Mutational analysis of a minibinder against a bacterial DUF3224 domain-containing protein

The target was a bacterial DUF3224 domain-containing protein.

Target sequence: MQNDETQTQPKKAEYMFQRATGTFEVTITPQAEPDDASGVTLGRMRLAKQFHGDLAAVGQGEMLTAITTVTGSAGYVAIERVTGTLHGRRGSFVFQHSAISNRGDQQLSITVVPDSGTEQLAGLAGAFSLKIVDGKHFYTFDYSLPE

Starting binder sequence: MTPSEEIAELEADMRERLREAGPDSEEIEGTLRYVRPLARDIRERVEDEEEAVDELRSAYERRLEAFLSFLRMA

Computed backbone of the complex, before any changes:
């Protein structure tokens, strides 16, 4: 009697949730002449990352920035394509960043663009966070994949 | 001290602080290219040399802080 093998249950929105961790290096490189008006500067920068650990991948993207007349008050948005493996699953996906610093108080959101996952990462969703310890970027990526 | 002398000191300070934060030479020089048009504008617009120097220091510091903040958040 082995009826626990009869997996005829519908694929009712089943998701696997996992946490990936590791480190990354990041470079940002200004791309164009800044657009300054009354001390508020708009800019564009290239974003490049090398991820290590559970996410073994490269990131490449674009940043649009605003720098204000108040020290510590600035913001950016970005779109970053990540290509490589996540817990051994190969593919690519896109992070969207939204970030502000309000006189040094930072708020950062980095999430997966819906349906941007390819190959073994199709259906990927999640949120990415980071912290800096001794000049190194450590990440936590809380993600889901459909079963 | 003149605005031109202050710019040289500010660029040297920015290079060192960026290098310590991790950026390589291309990132550093790209960042300086970002700031130099602003420095030129201040030097041409602000006649009083002490006032121009103060504006330059503030402008460089804001750009450095912003870049370091982007680097930390990205």
């Amino acid at each position: 009697m082995q009826n626990d093998e009869t997996q005829t249950q519908p694929k009712k929105a089943e998701y696997m949730f996992q946490r990936a961790t590791g480190t990354f290096e990041v470079t940002i490189t200004p791309q164009a002449e800044p657009d300054d008006a009354s001390g508020v500067t708009l800019g564009r920068m290239r974003l490049a990352k090398q991820f290590h650990g559970d996410l073994a991948a490269v990131g490449q993207g674009e940043m649009l920035t605003a720098i204000t007349t108040v020290t510590g008050s600035a913001g950016y948005v970005a779109i970053e394509r990540v290509t490589g493996t996540l817990h051994g699953r190969r593919g690519s996906f896109v992070f969207q960043h939204s970030a502000i610093s309000n006189r040094g108080d930072q708020q950062l959101s980095i999430t997966v663009v819906p349906d941007s996952g390819t190959e073994q990462l199709a259906g990927l969703a999640g949120a990415f966070s980071l912290k800096i310890v001794d000049g190194k970027h450590f990440y936590t990526f809380d993600y889901s994949l459909p079963e | 001290m003149t605005p031109s002398e202050e710019i040289a000191e500010l660029e040297a300070d920015m290079r060192e602080r960026l290098r310590e934060a991790g950026p390589d030479s291309e990132e550093i020089e790209g960042t300086l290219r970002y700031v130099r048009p602003l420095a030129r504008d201040i030097r041409e617009r602000v006649e009083d040399e002490e006032e121009a120097v103060d504006e330059l220091r503030s402008a460089y510091e804001r750009r450095l802080e912003a870049f370091l903040s982007f680097l930390r958040m990205a």

All structures and binding effects described here were predicted computationally rather than measured.

1. The first variant changed binder phenylalanine 70 and leucine 71 to isoleucine. Phe70 had rested against target Met45, Met63, Thr65, Ile67, Ala74, Gly75 and Tyr76, and Leu71 had contacted target Val26, Ile28 and His137. Much weaker binding was computed, and the starting design remained the parent sequence. Ile70 lost target Met45, Ile67 and Gly75, while Ile71 kept only Ile28, suggesting that β-branched side chains covered this surface poorly.

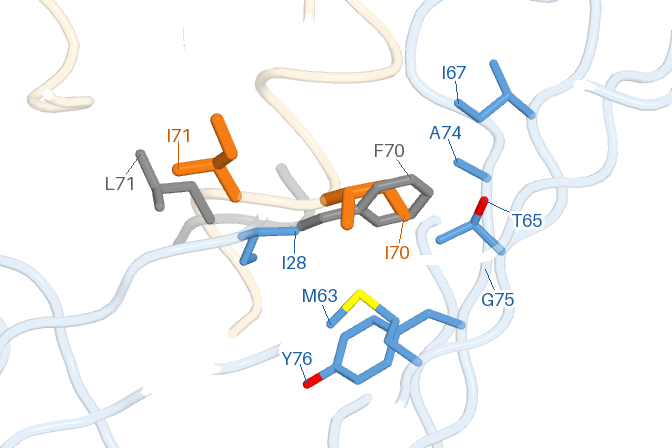
Phenylalanine 70 and leucine 71 to isoleucine near target Ile28, Met63 and Tyr76, with old side chains gray, new ones orange and target residues blue. Each close-up shows one of several predicted models, with close polar atoms joined by dashes; only those that persist from model to model count as bonds in the text.

2. Glutamate 26 to serine was combined with arginine 63 to glutamate and leucine 71 to asparagine. Glu26 had lacked stable contacts, Arg63 had engaged target Asp36, Thr41 and Ile67, and Leu71 target Val26, Ile28 and His137. The modelled binder held the target more firmly and became the parent sequence. Glu63 kept only Ile67, and Asn71 only the backbone hydrogen bond to His137. Binder Pro37 and Leu38 now reached target Glu33 and Pro34, respectively, so closer seating of helix 2 may have outweighed the losses.

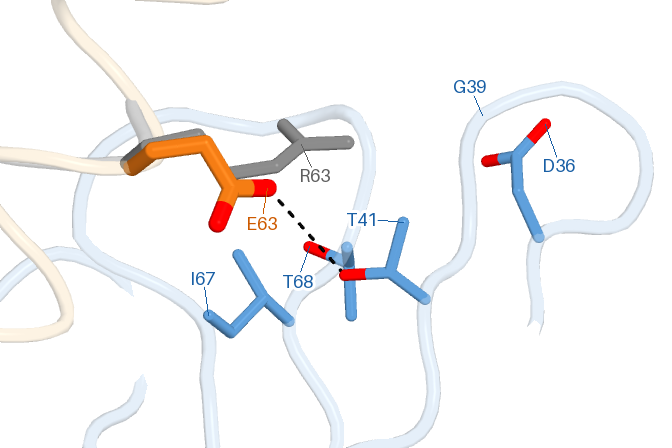
Arginine 63 to glutamate near target Asp36, Thr41 and Ile67.

3. Threonine 31, which grazed target Pro30, was mutated to isoleucine, and aspartate 41, which had no stable partner, to arginine. Predicted binding improved, and both mutations were carried forward. Ile31 remained peripheral, but Arg41 formed salt bridges with target Glu33 and Asp36 and a hydrogen bond to the Pro34 backbone. A positive charge probably suited this acidic loop better than a negative one, although the mutation was not tested alone.

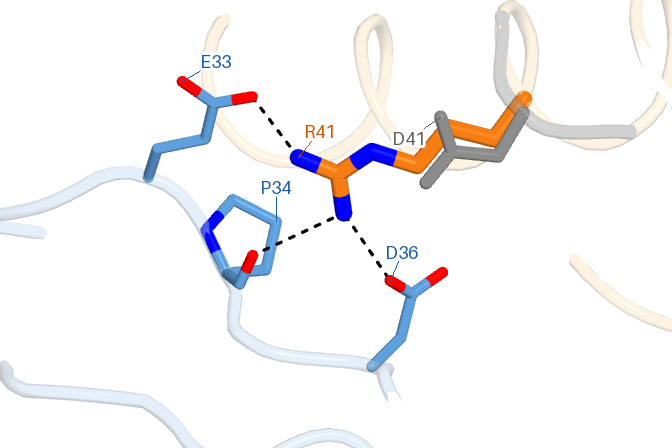
Aspartate 41 to arginine near target Glu33, Pro34 and Asp36.

4. Leucine 10 to glutamine and glutamate 51 to leucine altered positions in helices 1 and 3 that lacked stable target contacts. The pair was a predicted improvement for binding and entered the parent sequence. Neither new residue engaged the target, and the contacts did not explain the gain.

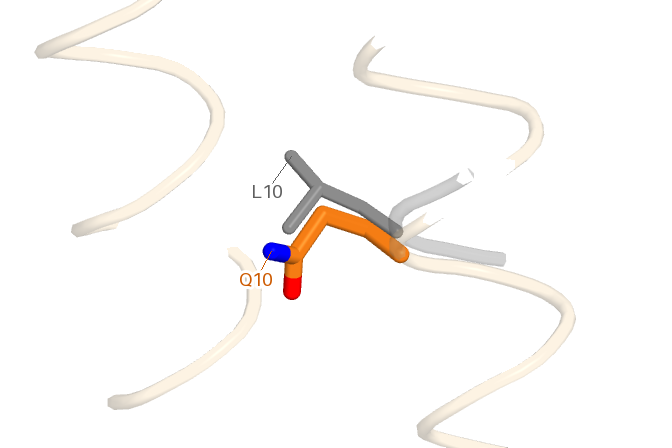
Leucine 10 to glutamine, with no target residue close enough to show.

5. This variant carried glutamate 27 to aspartate, glutamate 61 to aspartate and phenylalanine 67 to tyrosine. On the target, Glu27 had contacted Thr27 and Ile28, Glu61 had met Thr71, and Phe67 had covered Pro30 and Met45. In the prediction, it greatly underperformed the parent sequence, which was kept. Asp27 lost the hydrogen bond to the Ile28 backbone, Asp61 disengaged, and Tyr67 moved to Ile28. The shorter acids may have lacked the necessary reach.

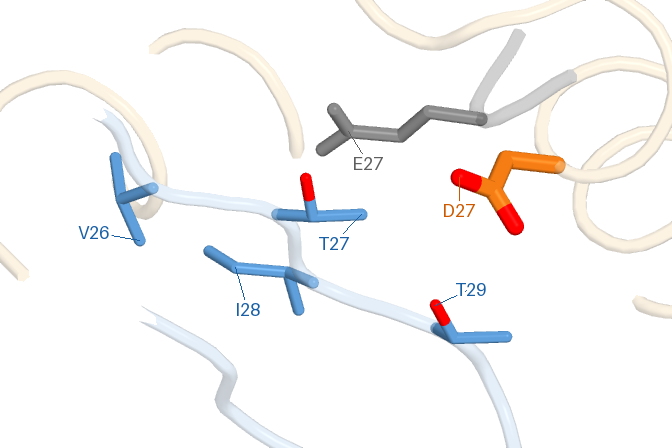
Glutamate 27 to aspartate near target Thr27 and Ile28.

6. Tyrosine 34 to methionine accompanied tyrosine 60 to threonine and asparagine 71 to phenylalanine. Tyr34 had spanned target Pro30, Pro34, Gly43 and Met45, Tyr60 had no stable partner, and Asn71 had bonded to target His137. The mutations seemed to hurt predicted binding severely and were dropped. The binder shifted, with Met34 retaining only Met45. Phe71 lay against target Met63, Thr65, Ile67, Ala74 and Tyr76, suggesting competition for the site of binder Phe70.

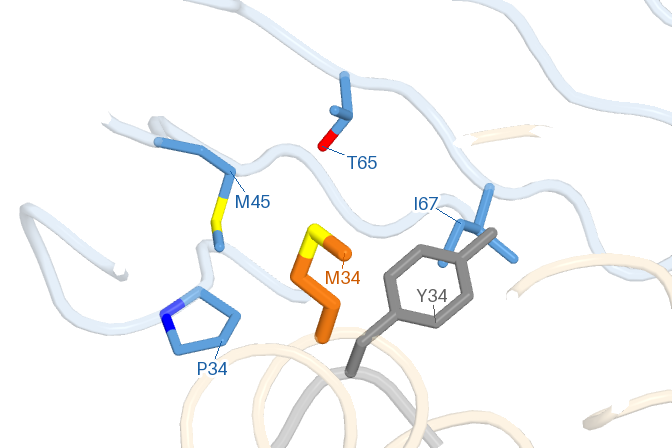
Tyrosine 34 to methionine near target Pro34 and Met45, with the old binder overlaid on the new pose.

7. Serine 4 to alanine and glycine 30 to valine were combined with tyrosine 34 to methionine. Ser4 had lacked stable contacts, Gly30 had brushed target Pro30, and Tyr34 had covered target Pro30, Pro34, Gly43 and Met45. Computed binding was much weaker, and the parent sequence stood. Val30 pressed against Pro30, but Met34 lost Pro34 and Gly43, and binder Glu27 lost its hydrogen bond. Flexible methionine may have substituted poorly for a broad ring.

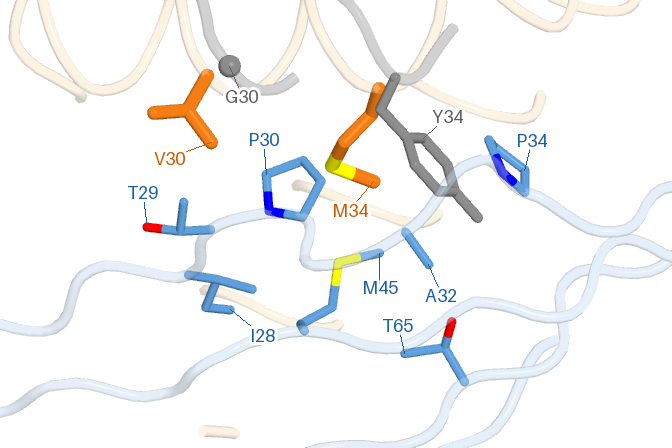
Tyrosine 34 to methionine and glycine 30 to valine near target Pro30, Pro34 and Met45.

8. Phenylalanine 67, which lay on target Pro30 and Met45, was mutated to leucine, and serine 69, marginally contacting target Ser101 and Gln106, to alanine. The modelled binder held the target far less firmly and was set aside. Leu67 met target Ile67 instead, and Ala69 only grazed Gln106. Leucine possibly left the space occupied by the ring underfilled.

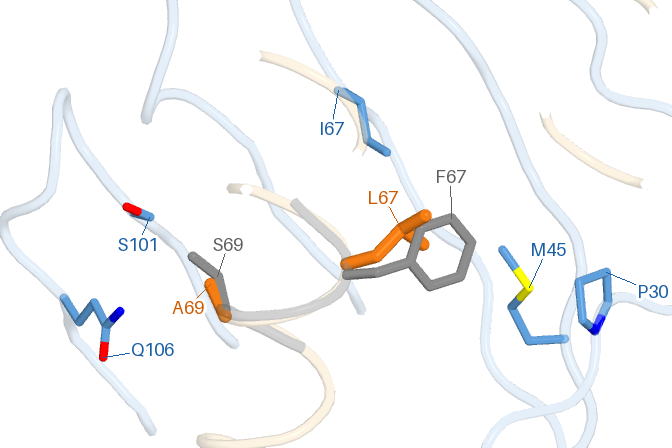
Phenylalanine 67 to leucine and serine 69 to alanine near target Pro30, Met45, Ile67 and Gln106.

9. Alanine 39 to leucine and serine 58 to aspartate changed residues without lasting target contacts. Predicted binding weakened sharply, and neither was retained. The new residues also lacked contacts, but binder Tyr34 lost target Gly43, and binder Pro37 lost target Glu33 and Pro34. Altered packing within the binder may have displaced helix 2.

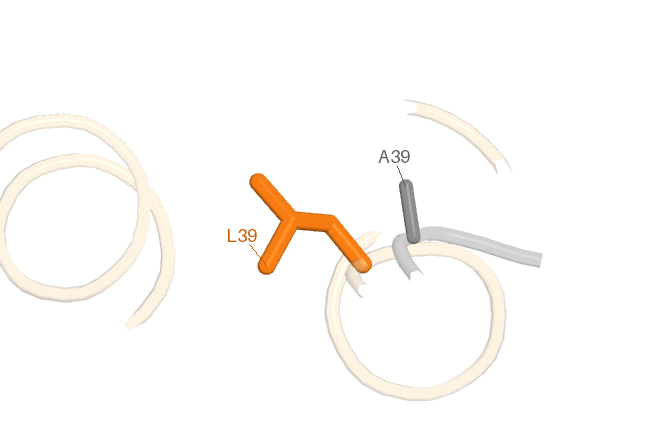
Alanine 39 to leucine, with no target residue close enough to show.

10. Arginine 33 to leucine was paired with alanine 59 to glutamine; neither original residue had stably engaged the target. The pair was a predicted setback for binding, leaving the parent sequence unchanged. No contacts were gained or lost to account for the decline.

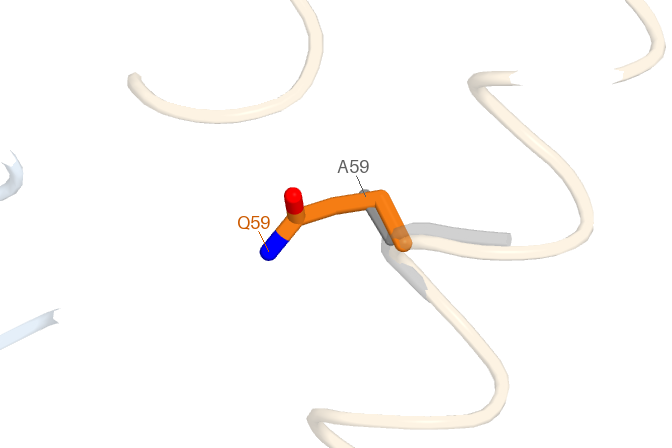
Alanine 59 to glutamine, with no target residue near enough to appear.

11. Glycine 30 to valine and arginine 33 to leucine were joined by glutamate 49 to glycine. Of the original residues, only Gly30 had touched the target, lightly, at Pro30. The variant was predicted to fall far short of the parent sequence and was dropped. In a shifted pose, Val30 and Leu33 both met target Pro30, while binder Glu27 lost target Thr27 and its hydrogen bond to Ile28. The added hydrophobic contacts may have drawn helix 2 out of position.

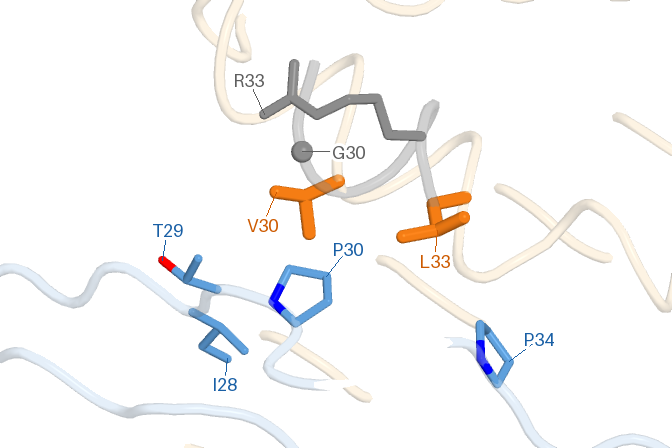
Glycine 30 to valine and arginine 33 to leucine near target Ile28, Pro30 and Pro34.

12. The binder's C-terminal end received serine 69 to asparagine, arginine 72 to threonine and alanine 74 to tyrosine. Ser69 had skimmed target Ser101 and Gln106, Arg72 had leaned on target Ile132, and Ala74 had contacted target Lys49 and Tyr76. The mutations appeared very harmful to predicted binding and were discarded. The binder could not be placed reliably, so crowding by the larger terminal residue remained a conjecture.

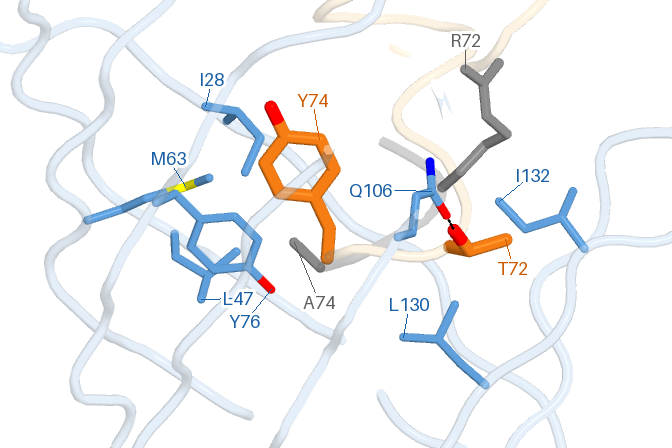
Alanine 74 to tyrosine and arginine 72 to threonine near target Tyr76, Gln106 and Ile132.

13. Leucine 38 to arginine came with glutamate 63 to leucine and phenylalanine 67 to valine. Leu38 had contacted target Pro34, Asp36 and Thr41, Glu63 target Ile67, and Phe67 target Pro30 and Met45. Far weaker binding was computed, and the parent sequence was kept. Loss of hydrophobic packing at positions 38 and 67 was a plausible cause, but the modelled complex was too uncertain to assign contacts.

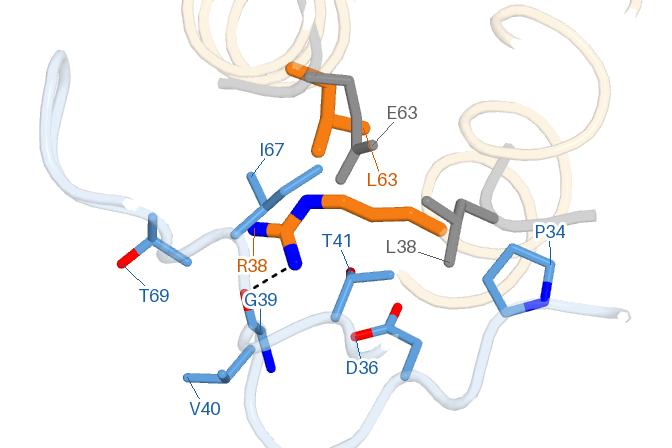
Leucine 38 to arginine and glutamate 63 to leucine near target Pro34, Asp36, Thr41 and Ile67.

14. Alanine 21, which grazed target Gly135, was mutated to tyrosine, and asparagine 71, whose backbone bonded to target His137, back to leucine. The modelled binder held the target much less firmly and was not retained. Tyr21 found no stable partner, and Leu71 settled on target Ile28 and Met45 as the binder shifted. This repositioning probably cost more than it gained, since the hydrogen bonds to His137 and Ile28 disappeared.

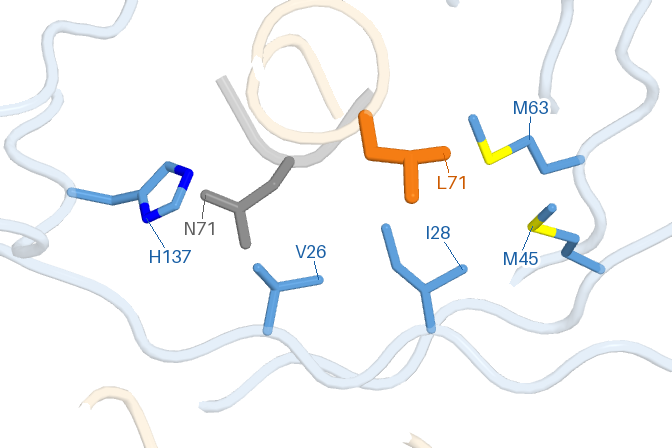
Asparagine 71 to leucine near target Ile28, Met45 and His137.

15. This variant combined proline 37 to histidine, glutamate 65 to glutamine and asparagine 71 to serine. Pro37 had touched target Glu33 and Pro34, Glu65 target Thr71, and Asn71 target His137. Predicted binding weakened greatly, and the parent sequence stood. Each replacement kept those partners, but binder Arg41 lost its salt bridge to Glu33, and binder Tyr34 lost target Gly43. Removing proline may have altered the shape of helix 2.

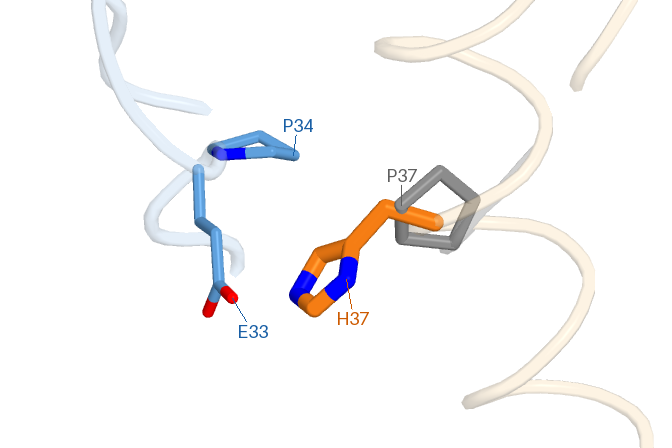
Proline 37 to histidine near target Glu33 and Pro34.

16. Tyrosine 34 to leucine accompanied proline 37 to phenylalanine and arginine 72 to serine. Tyr34 and Pro37 had covered the surface around target Pro34, and Arg72 had contacted target Ile132. The set was a large predicted setback for binding and was dropped. Leu34 lost target Gly43 and Met45, Phe37 kept the proline's partners, and Ser72 bonded to target Gln106. Binder Arg41 lost its bonds to target Glu33 and Pro34, suggesting a poorer fit against the acidic loop.

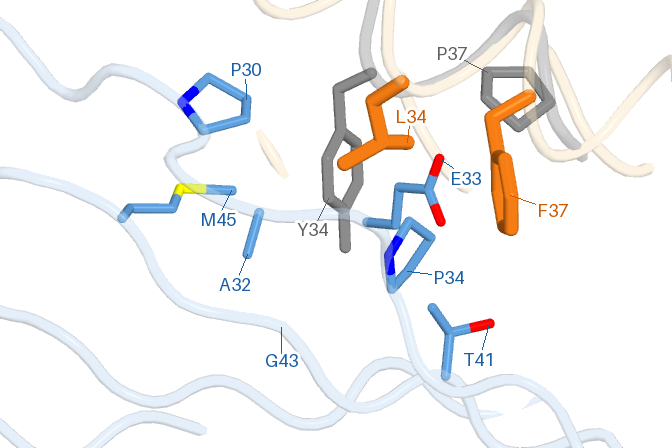
Tyrosine 34 to leucine and proline 37 to phenylalanine near target Glu33, Pro34, Gly43 and Met45.

17. Tyrosine 34 to methionine was tested with leucine 38 to lysine and arginine 41 to lysine. All three original residues had contacted target Pro34, and Arg41 had also paired with target Glu33 and Asp36. In the model, the variant greatly underperformed the parent sequence, which was retained. Met34 lost target Gly43, Lys38 held only target Thr41, and Lys41 scarcely reached Asp36. Positive charge alone apparently did not reproduce arginine's network of bonds.

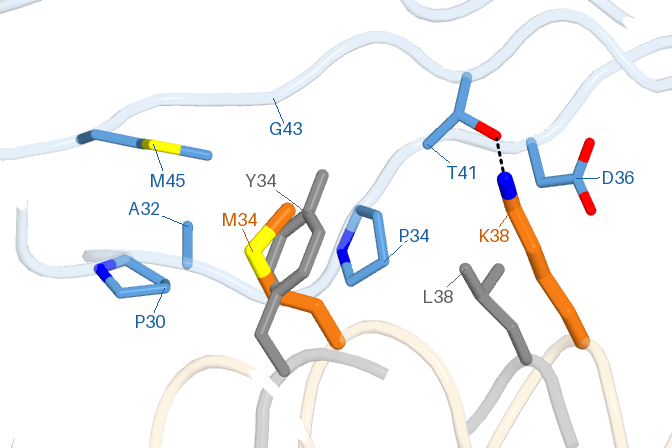
Tyrosine 34 to methionine and leucine 38 to lysine near target Pro34, Asp36, Thr41 and Gly43.

18. Arginine 33, which lacked a stable partner, was mutated to leucine, and asparagine 71, bonded to target His137, to phenylalanine. The pair seemed to hurt predicted binding badly and was discarded. The binder moved, placing Leu33 on target Pro30 and Pro34, and Phe71 on the patch around target Met63 and Tyr76. As in variant 6, the added ring may have competed with binder Phe70.

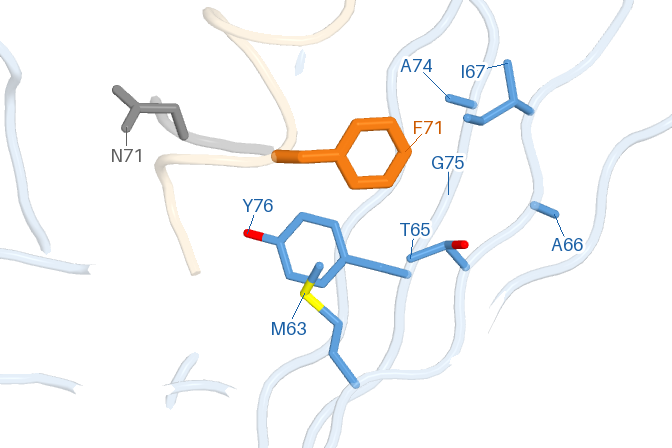
Asparagine 71 to phenylalanine near target Met63, Thr65, Ile67 and Tyr76.

19. Alanine 21 to glutamate was combined with glutamate 65 to asparagine and arginine 72 to glutamate. Ala21 had brushed target Gly135, Glu65 had contacted target Thr71, and Arg72 target Ile132. Computed binding was much weaker, and the parent sequence was kept. Glu21 had no stable partner, Asn65 retained Thr71, and Glu72 exchanged Ile132 for a hydrogen bond to target Gln106. That bond may not have compensated for the packing of arginine's long side chain.

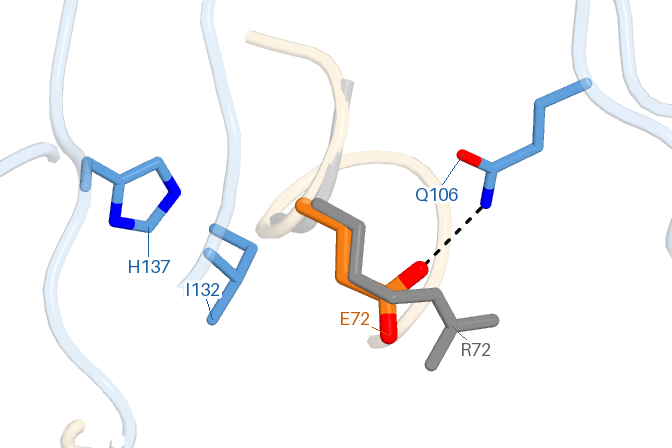
Arginine 72 to glutamate near target Gln106, Ile132 and His137.

Variant 4 was the best design overall, with a confidently modelled interface and far better predicted binding than the start. It differed from the starting binder by Gln10, Ser26, Ile31, Arg41, Leu51, Glu63 and Asn71.

Final binder sequence: MTPSEEIAEQEADMRERLREAGPDSSEIEGILRYVRPLARRIRERVEDEELAVDELRSAYERELEAFLSFNRMA

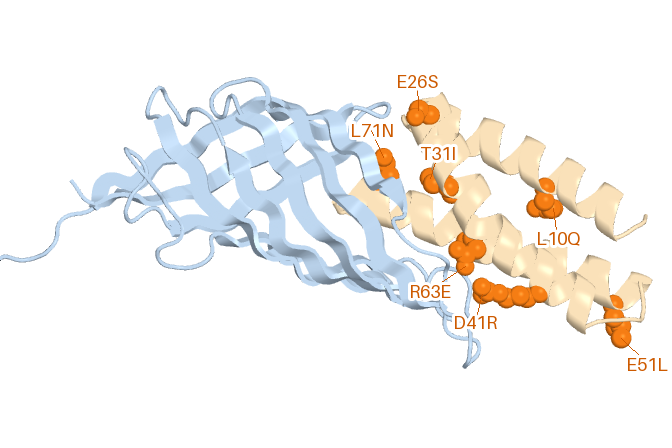
The final complex, with the target pale blue, the binder pale orange and side chains that differ from the start as orange spheres.

Because every variant carried several mutations, preferences at single positions remained inferences. On binder helix 2, the predictions favored glutamate at 27 to reach the target Ile28 backbone, and tyrosine at 34 to span target Pro30, Pro34, Gly43 and Met45. Against the target's acidic loop, they favored nonpolar proline and leucine at 37 and 38, with arginine at 41 bridging target Glu33 and Asp36.

On helix 3 and the terminus, the predictions favored phenylalanines at 67 and 70 over largely hydrophobic target surface, asparagine at 71, long-chained arginine at 72 and small alanine at 74. Binder Met73, never varied, lay against target Tyr76, Ala99, Ile100, Gln106 and Leu108. The predictions disfavored variants that replaced the interface aromatics, shortened Glu27, or placed large hydrophobic residues at binder positions 30, 33 or 71, where new contacts often came with a shifted pose.